Mutations in a minibinder against a Propionibacteriales nucleotidyltransferase family protein

A phenylalanine set among the basic residues of a loop marked the binding site on the target, a nucleotidyltransferase family protein from Propionibacteriales (possibly one domain of it). The binder had 93 residues. All structures and changes in binding were computed, and none was measured.

Target sequence: MVRRSDLELVRYVVGRLEDAGVRAWVFGGWAAELLGLSAPRAHGDVDLLYPADDFGAVDGFLARGDVQEIEAKRFPHKRAFEVDGVMVELFLVQADEAGLFTDFWGVARHDWPADVFEVEAGGLRVASARAVTGYRAGWDELQAKLQGRRSG

Starting binder: MKIKKLLNSDRYEFDFYDFGKGLYMINIYPKDADEDDDSYYVVLYEGEDPKSGKFDARIFYKEADMEQGRALKFEKNITEEEVVNIIKDELDI

Computed backbone of the complex, before any changes:
């Protein structure tokens, strides 16, 4: 059985997070679809951006035990949990003098465009088109660098 | 790091990365793989006591068409030999 998210699930998850004081922006495959950057398709998970100083509020939500946290995906930049067999991931977006960023694994900084949190689509907060396309371009560049690195 | 010496295979390439701050990664792909093949990756963090030589190890599997990897194994505070063993188990080598 293939686990699938649908828009009703996305709205439910965002709403549950909002009730816990966690504001999140839809990202990844759902954002691309909602913004018209890609054709509609099945989405296996739900990706969210979370602008905050840290994961304190999210960790409080997870500690309630209403959802099952995926501990293997607990990183400085990420929290993940399951709802109805669908993985939900939150990426922490912090701010400093240079702008908005995520510090992947605590070691690999990614900068977000200034407009990342300015968009709504379908009644949802959605990461901007520049954020979605910029992340994918940066990801491709990172993958190329990793493939070029060699162990001794 | 003994992992580099102990982890070898006729079937897989192992690319080791040191990102600093106690973080290491191992990208694992079949020999002669192309960009459309599935892959594995391992995230290693040094344990709470760096002198212990222990790691928290996570093994992920990433299908070529997936945006994110899925966790196959997560073991805390294990030795380098134990890291190699769980990788070999997941790869069936």
């Amino acid at each position: 059985m293939v686990r699938r998210s649908d828009l009703e699930l996305v709205r439910y998850v965002v709403g549950r997070l909002e009730d816990a004081g966690v504001r999140a922006w839809v990202f990844g495959g759902w954002a691309a679809e909602l913004l018209g950057l890609s054709a509609p398709r099945a989405h296996g998970d739900v990706d969210l951006l979370y602008p905050a100083d840290d994961f304190g509020a999210v960790d409080g939500f997870l500690a309630r035990g209403d959802v099952q946290e995926i501990e293997a995906k607990r990183f400085p930049h990420k929290r993940a949990f399951e709802v109805d067999g669908v993985m939900v991931e939150l990426f922490l977006v912090q701010a400093d003098e240079a702008g908005l960023f995520t510090d992947f694994w605590g070691v690999a900084r990614h900068d977000w465009p200034a407009d990342v949190f300015e968009v709504e689509a379908g009644g949802l907060r959605v990461a901007s088109a520049r954020a979605v396309t910029g992340y994918r371009a940066g990801w491709d560049e990172l993958q190329a660098k990793l493939q070029g690195r060699r162990s001794g | 790091m003994k992992i580099k010496k102990l982890l070898n295979s006729d079937r897989y390439e192992f690319d080791f990365y040191d990102f600093g701050k106690g973080l290491y990664m191992i990208n694992i792909y079949p020999k002669d793989a192309d960009e459309d093949d599935d892959s594995y990756y391992v995230v290693l963090y040094e344990g709470e006591d760096p002198k212990s030589g222990k790691f928290d190890a996570r093994i992920f599997y990433k299908e070529a068409d997936m945006e994110q990897g899925r966790a196959l194994k997560f073991e805390k505070n294990i030795t380098e030999e134990e890291v190699v063993n769980i990788i070999k188990d997941e790869l069936d080598i």

Each step mutated the binder and was compared with the best version so far, the working design.

Step 1. Gln68→Glu altered a strand residue that grazed target Asp45, Lys73, Lys78 and Glu89, among others. Predicted binding was essentially unchanged, and the mutation was dropped. Glu68 formed salt bridges with target Lys73 and Lys78, but repulsion from the adjacent Glu89 may have cancelled the benefit.

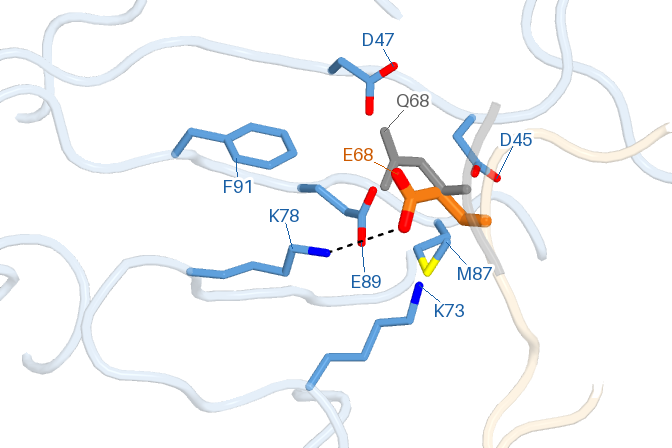
Gln68→Glu near target Lys73, Lys78 and Glu89, with the old side chain gray, the new one orange and target residues blue. Each close-up shows one of several predicted models, with close polar atoms joined by dashes; the text follows the consensus of the predictions, so the two can differ.

Step 2. Tyr45→His, Arg58→Glu and Gln68→Phe were combined. Tyr45 and Arg58 lay against the loop phenylalanine, target Phe75, and hydrogen-bonded to target backbone; Gln68 made only glancing contact. The predicted outcome was a large loss of engagement. No reliable complex emerged, perhaps because the packing around Phe75 was disturbed.

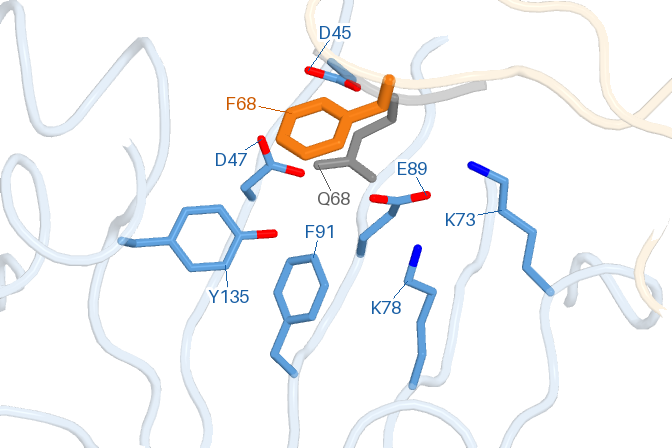
Gln68→Phe, overlaid on the earlier pose, near target Asp45, Lys73 and Phe91.

Step 3. Tyr17→Gln replaced a first-strand ring that rested on target Leu146 and Arg149 and hydrogen-bonded to the Leu146 backbone. This form was predicted to grip far less tightly. It could not be placed with confidence, suggesting that the helix bearing Leu146 needed the ring's broad surface.

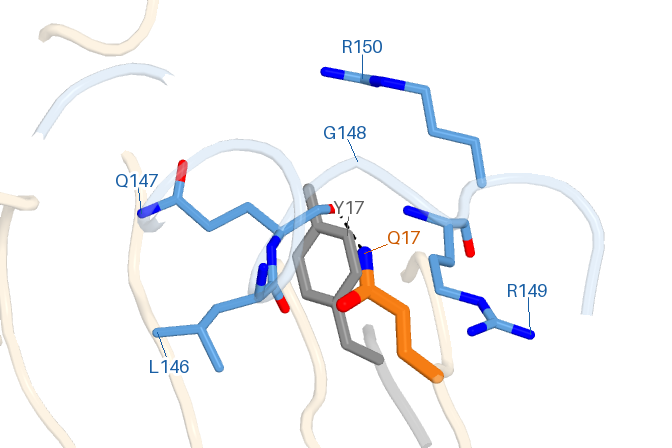
Tyr17→Gln beside target Leu146 and Arg149.

Step 4. Val43→Ile enlarged a strand residue that just reached target Phe75. Predicted affinity fell sharply. No dependable binding mode remained to explain this, although the extra carbon may have crowded the side chains around Phe75.

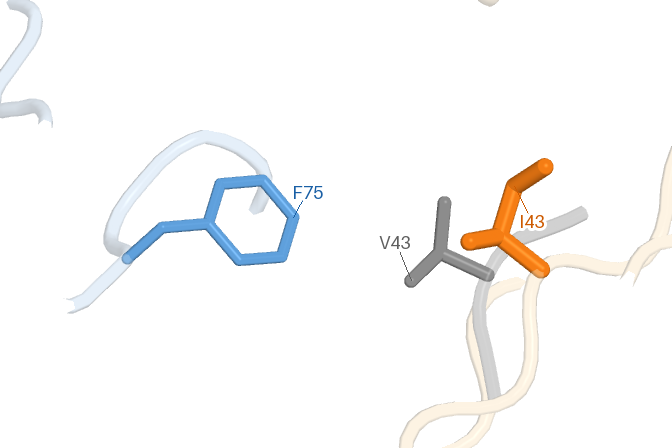
Val43→Ile beside target Phe75.

Step 5. Met66→Leu, Gln68→Val and Ala71→Val changed the fifth strand and the loop before it. Met66 had no stable target contact, Gln68 brushed a charged patch, and Ala71 skimmed target Ala72. Predicted binding improved, and all three entered the working design. In a shifted pose, Leu66 packed against target Gly44 and paired with its backbone, Val68 covered target Gly44 and Asp45, and Val71 met target Ala72 and Lys73. Binder Met25 also reached target Trp139. Compact nonpolar groups probably fitted these loops more closely, though no single mutation could be credited.

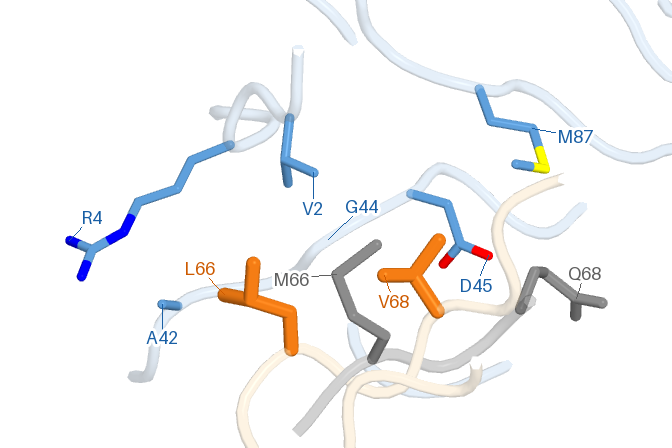
Gln68→Val and Met66→Leu near target Ala42, Gly44 and Asp45, with the old binder overlaid on the new pose.

Step 6. Tyr17→Phe, Tyr41→Leu and Arg58→Ser were applied together. Tyr17 now lay on target Gln143 and Gln147, Tyr41 had no regular partner, and Arg58 touched target Phe75 and the Ala72 backbone. The modelled hold loosened. The binder moved, bringing Phe17 onto target Leu146, Arg149 and Arg150, and Leu41 onto target Trp139. Ser58 kept the hydrogen bond but not the Phe75 packing, and binder Met25 left Trp139; these losses may have outweighed the gains.

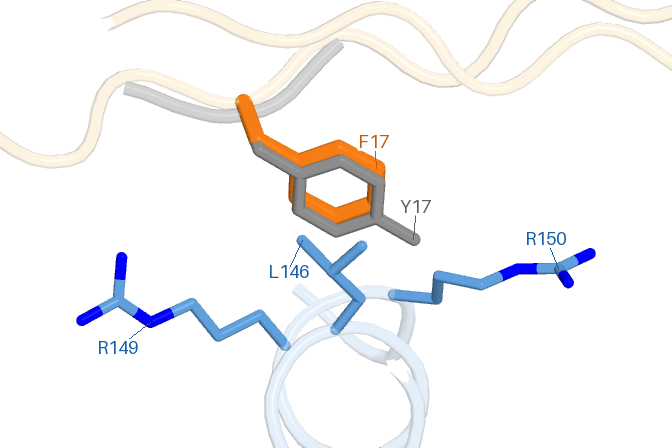
Tyr17→Phe near target Leu146, Arg149 and Arg150, with the old binder overlaid on the new pose.

Step 7. Lys21→Pro, Leu66→Ile and Glu67→Lys affected, respectively, packing on target Val107, pairing with target Gly44, and faint contacts with target Gly29, Arg41 and Asp45. Predicted binding weakened greatly relative to the working design. No credible arrangement was found; proline's rigidity, isoleucine's branching or the charge reversal could each have contributed.

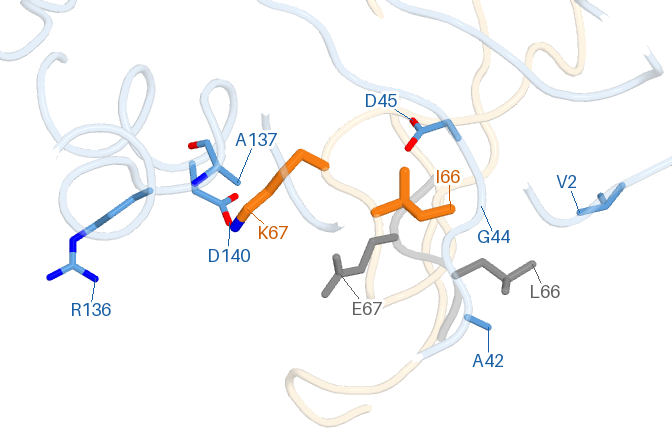
Leu66→Ile and Glu67→Lys, overlaid on the earlier pose, near target Gly44, Asp45 and Arg136.

Step 8. Phe74→Tyr added a hydroxyl to a strand residue lying on target Glu71 and Ala72. The computed outcome was no real change, so Phe74 stayed. Tyrosine kept the same partners, suggesting that the shared ring did the work.

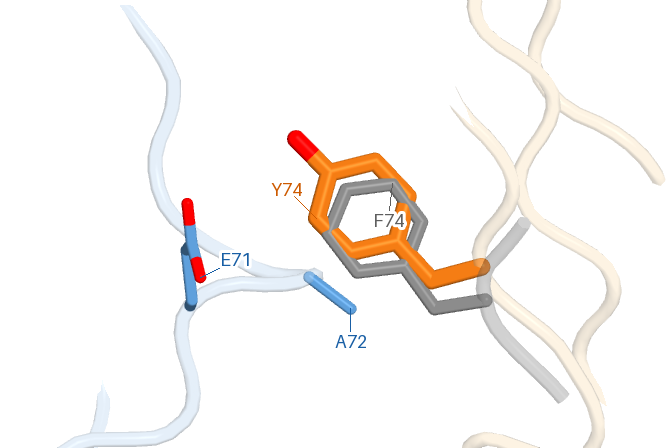
Phe74→Tyr against target Glu71 and Ala72.

Step 9. Glu63→Arg reversed the charge of a strand residue in marginal contact with target Val2. This form was expected to grip much less tightly. Arg63 was equally peripheral, so the contacts did not explain the loss, though repulsion from the nearby target Arg3 and Arg4 was conceivable.

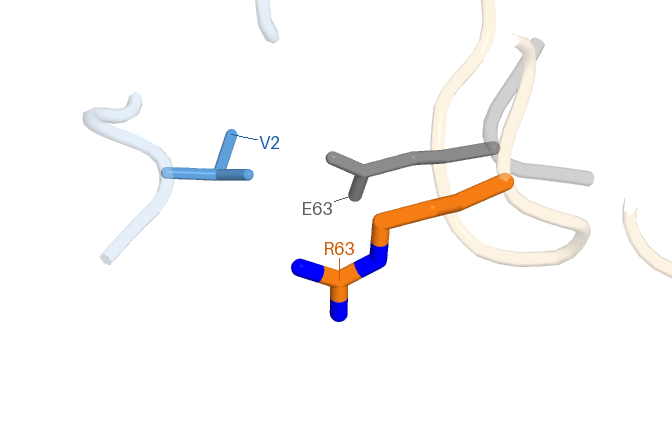
Glu63→Arg near target Val2, with the old binder overlaid on the new pose.

Step 10. Leu66→Val shortened the loop residue paired with target Gly44. Computed affinity dropped steeply. The pose shifted, Val66 made no lasting contact, binder Gly69 lost its backbone hydrogen bond to target Lys73, and binder Met25 left target Trp139. Branching next to the backbone, shared with the isoleucine of step 7, may have hindered the pairing.

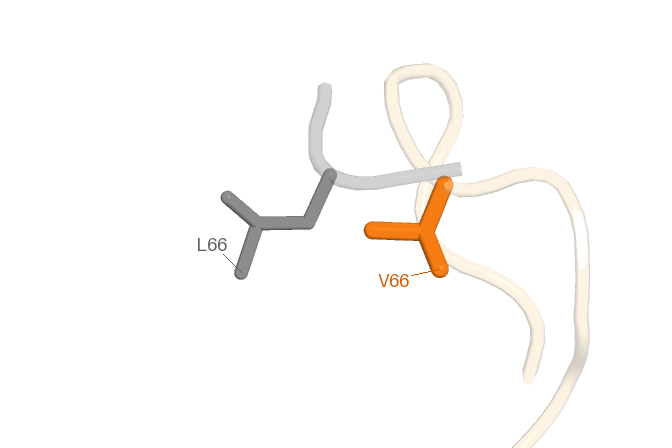
Leu66→Val, with the old binder overlaid on the new pose and no target residue close enough to draw.

Step 11. Arg70→Lys, Val71→Ile and Lys76→Phe all fell on the fifth strand. Arg70 rested on target Val2, Val71 on target Ala72 and Lys73, and Lys76 formed a salt bridge with target Glu71. Predicted binding became much worse. The complex was left uncertain; phenylalanine could not keep the salt bridge, and isoleucine may have been too bulky.

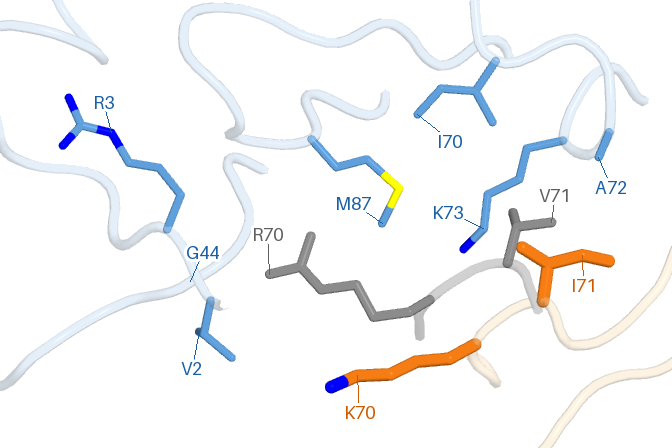
Val71→Ile and Arg70→Lys near target Val2, Ala72 and Lys73.

Step 12. Glu67→Arg reversed a charge at the fringe of target Gly29, Arg41 and Asp45. The predicted hold slackened. Arg67 only brushed target Ala137 and Asp140. With target Arg41 and Arg136 in the vicinity, an acid probably suited this position better.

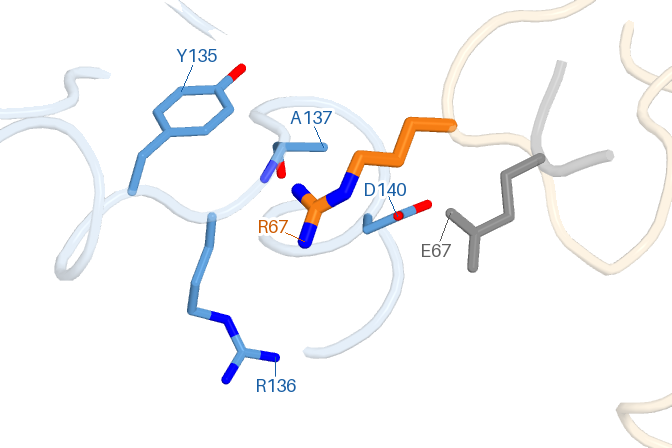
Glu67→Arg near target Arg136, Ala137 and Asp140, with the old binder overlaid on the new pose.

Step 13. Tyr17→Phe, Tyr45→Trp and Glu67→Gln were made together. Tyr17 packed on target Gln143 and Gln147, Tyr45 on target Phe75, and Glu67 lay loosely by target Arg41. Predicted binding weakened. Trp45 spread across target Phe75, Pro76 and Trp105, but Phe17 scarcely met the glutamines, Gln67 only skimmed Arg41, and binder Leu23 left target Val107. The larger ring apparently could not offset the other changes.

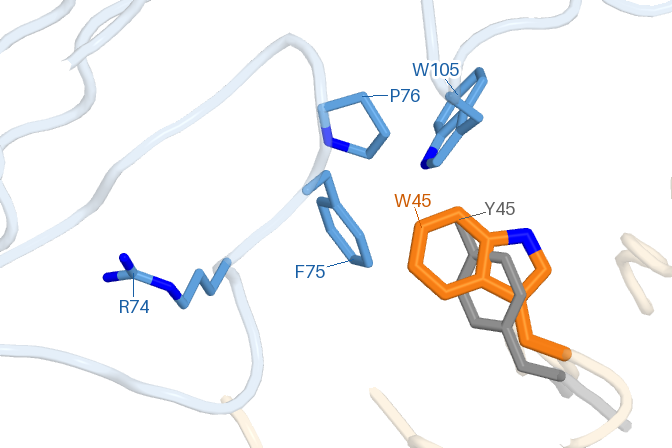
Tyr45→Trp among target Phe75, Pro76 and Trp105.

Step 14. Asp18→Glu, Phe19→Ala and Phe60→Glu altered two strands. Asp18 had a backbone hydrogen bond to target Arg150, Phe19 lay among target Val107, Leu142, Gln143 and Leu146, and Phe60 covered target Lys73 and Phe75. The modelled outcome was a severe loss of engagement. No convincing complex formed, plausibly because both rings had been taken from nonpolar surfaces.

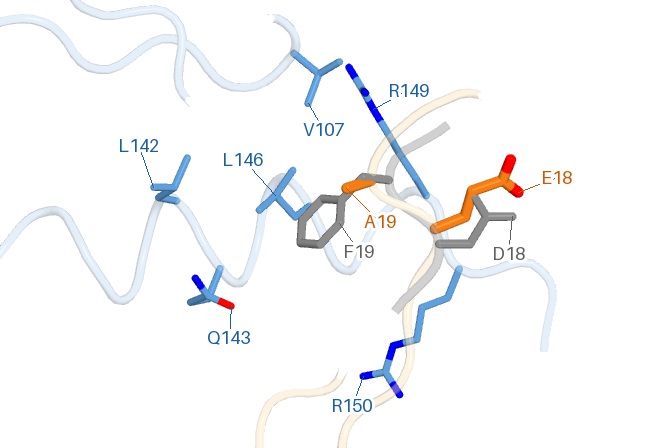
Phe19→Ala and Asp18→Glu near target Val107, Leu146 and Arg150.

Step 15. Phe19→Asn, Lys21→Arg and Leu66→Ile changed two residues packed on target Val107 and the partner of target Gly44. This form was computed to grip far more weakly. Its placement was unresolved. Asparagine probably matched the hydrophobic patch poorly, but the branched Ile66 was also suspect.

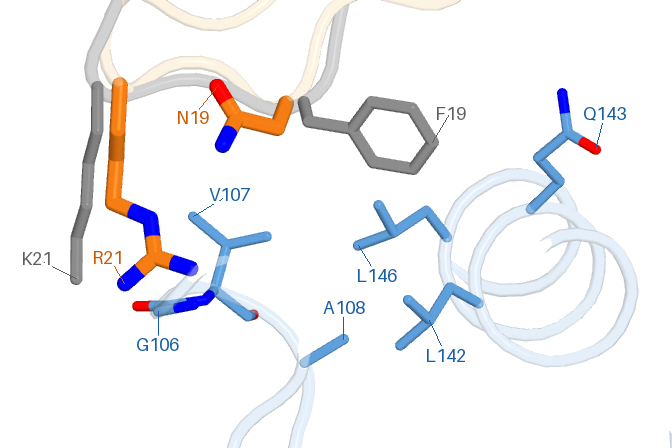
Phe19→Asn and Lys21→Arg, overlaid on the earlier pose, near target Val107, Leu142 and Leu146.

Step 16. Tyr17→Arg, Tyr45→His and Glu63→Gln replaced the tyrosines on target Gln143 and Phe75 and the acid near target Val2. Expected affinity declined markedly. Arg17 packed on target Leu146 and bonded to its backbone, while Gln63 stayed peripheral. His45 lost Phe75, and binder Leu23 and Met25 left target Val107 and Trp139, respectively. Reduced nonpolar contact was a likely cause.

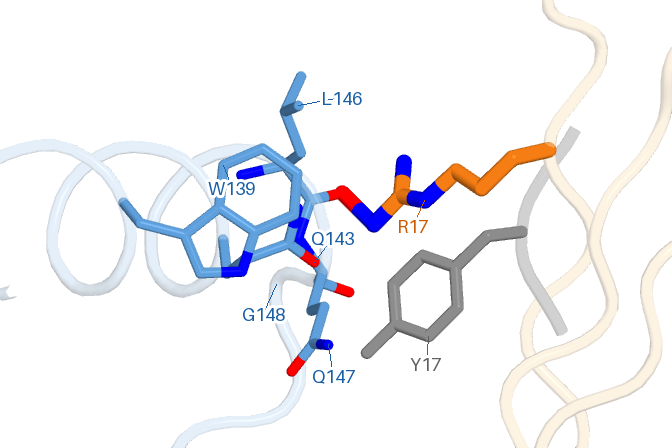
Tyr17→Arg near target Gln143, Leu146 and Gln147.

Step 17. Gly69→Asp added a side chain to a strand residue whose backbone hydrogen-bonded to target Lys73. Predicted binding improved, and Asp69 joined the working design. The same bond persisted, so this residue's contacts did not explain the gain. A less flexible backbone, or attraction to the basic loop, may have helped.

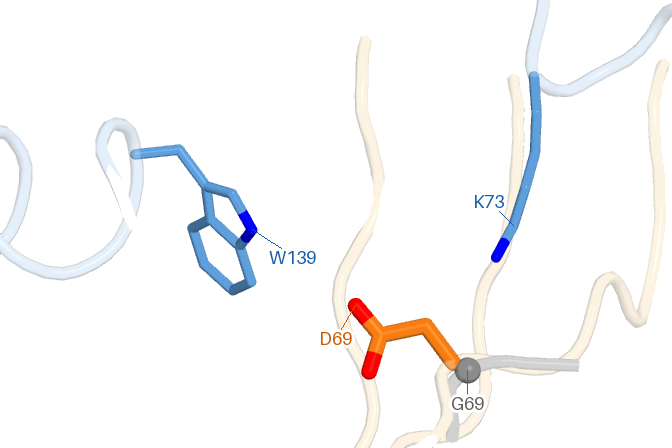
Gly69→Asp near target Lys73 and Trp139.

Step 18. Glu13→Thr, Tyr29→Asp and Asp89→Lys changed two strand residues and a helix residue, none in consistent contact with the target. The predicted hold was about the same, and the mutations were not kept. The replacements also stayed clear of the target, which probably explained the tolerance.

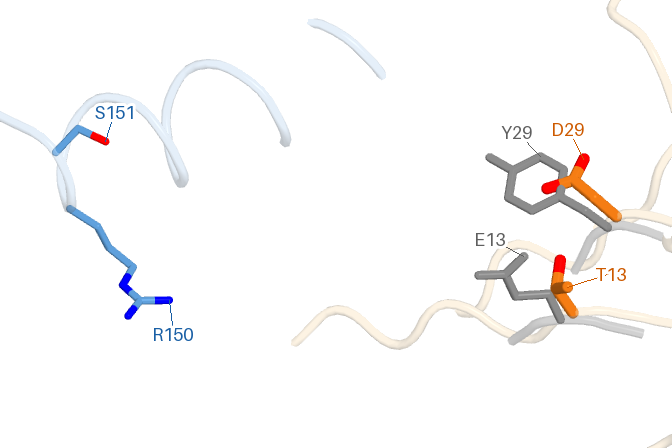
Tyr29→Asp and Glu13→Thr near target Arg150 and Ser151.

The best design came from step 17 and carried Met66→Leu, Gln68→Val, Gly69→Asp and Ala71→Val. It was predicted to bind far better than the starting binder, through a confidently modelled interface.

Final binder: MKIKKLLNSDRYEFDFYDFGKGLYMINIYPKDADEDDDSYYVVLYEGEDPKSGKFDARIFYKEADLEVDRVLKFEKNITEEEVVNIIKDELDI

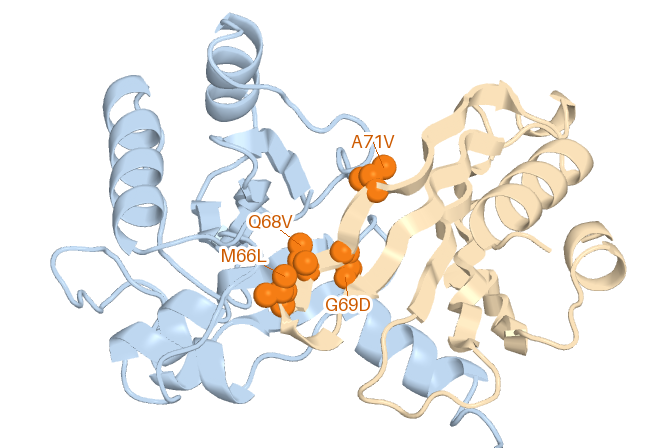
The final complex, with the target pale blue, the binder pale orange and side chains differing from the start as orange spheres.

The predictions favored nonpolar cover on two parts of the target. Target Phe75 was enclosed by binder Val43, Tyr45, Arg58 and Phe60. The patch of target Trp105, Val107, Trp139, Leu142 and Leu146 was covered by binder Phe19, Leu23 and Met25, with Tyr17 alongside on target Gln143.

Along the target's loops, the models favored backbone hydrogen bonds and compact side chains: binder Leu66 and Val68 at target Gly44, and binder Asp69 and Val71 at target Lys73. Binder position 74 accepted phenylalanine or tyrosine. Salt bridges joined binder Glu67 to target Arg41 and binder Lys76 to target Glu71.

Single mutations argued against glutamine at binder position 17, isoleucine at 43, valine at 66, and arginine at 63 or 67. Combined mutations suggested, less firmly, keeping the rings at 19, 45 and 60. Extra salt bridges brought no predicted gain where they also placed like charges together.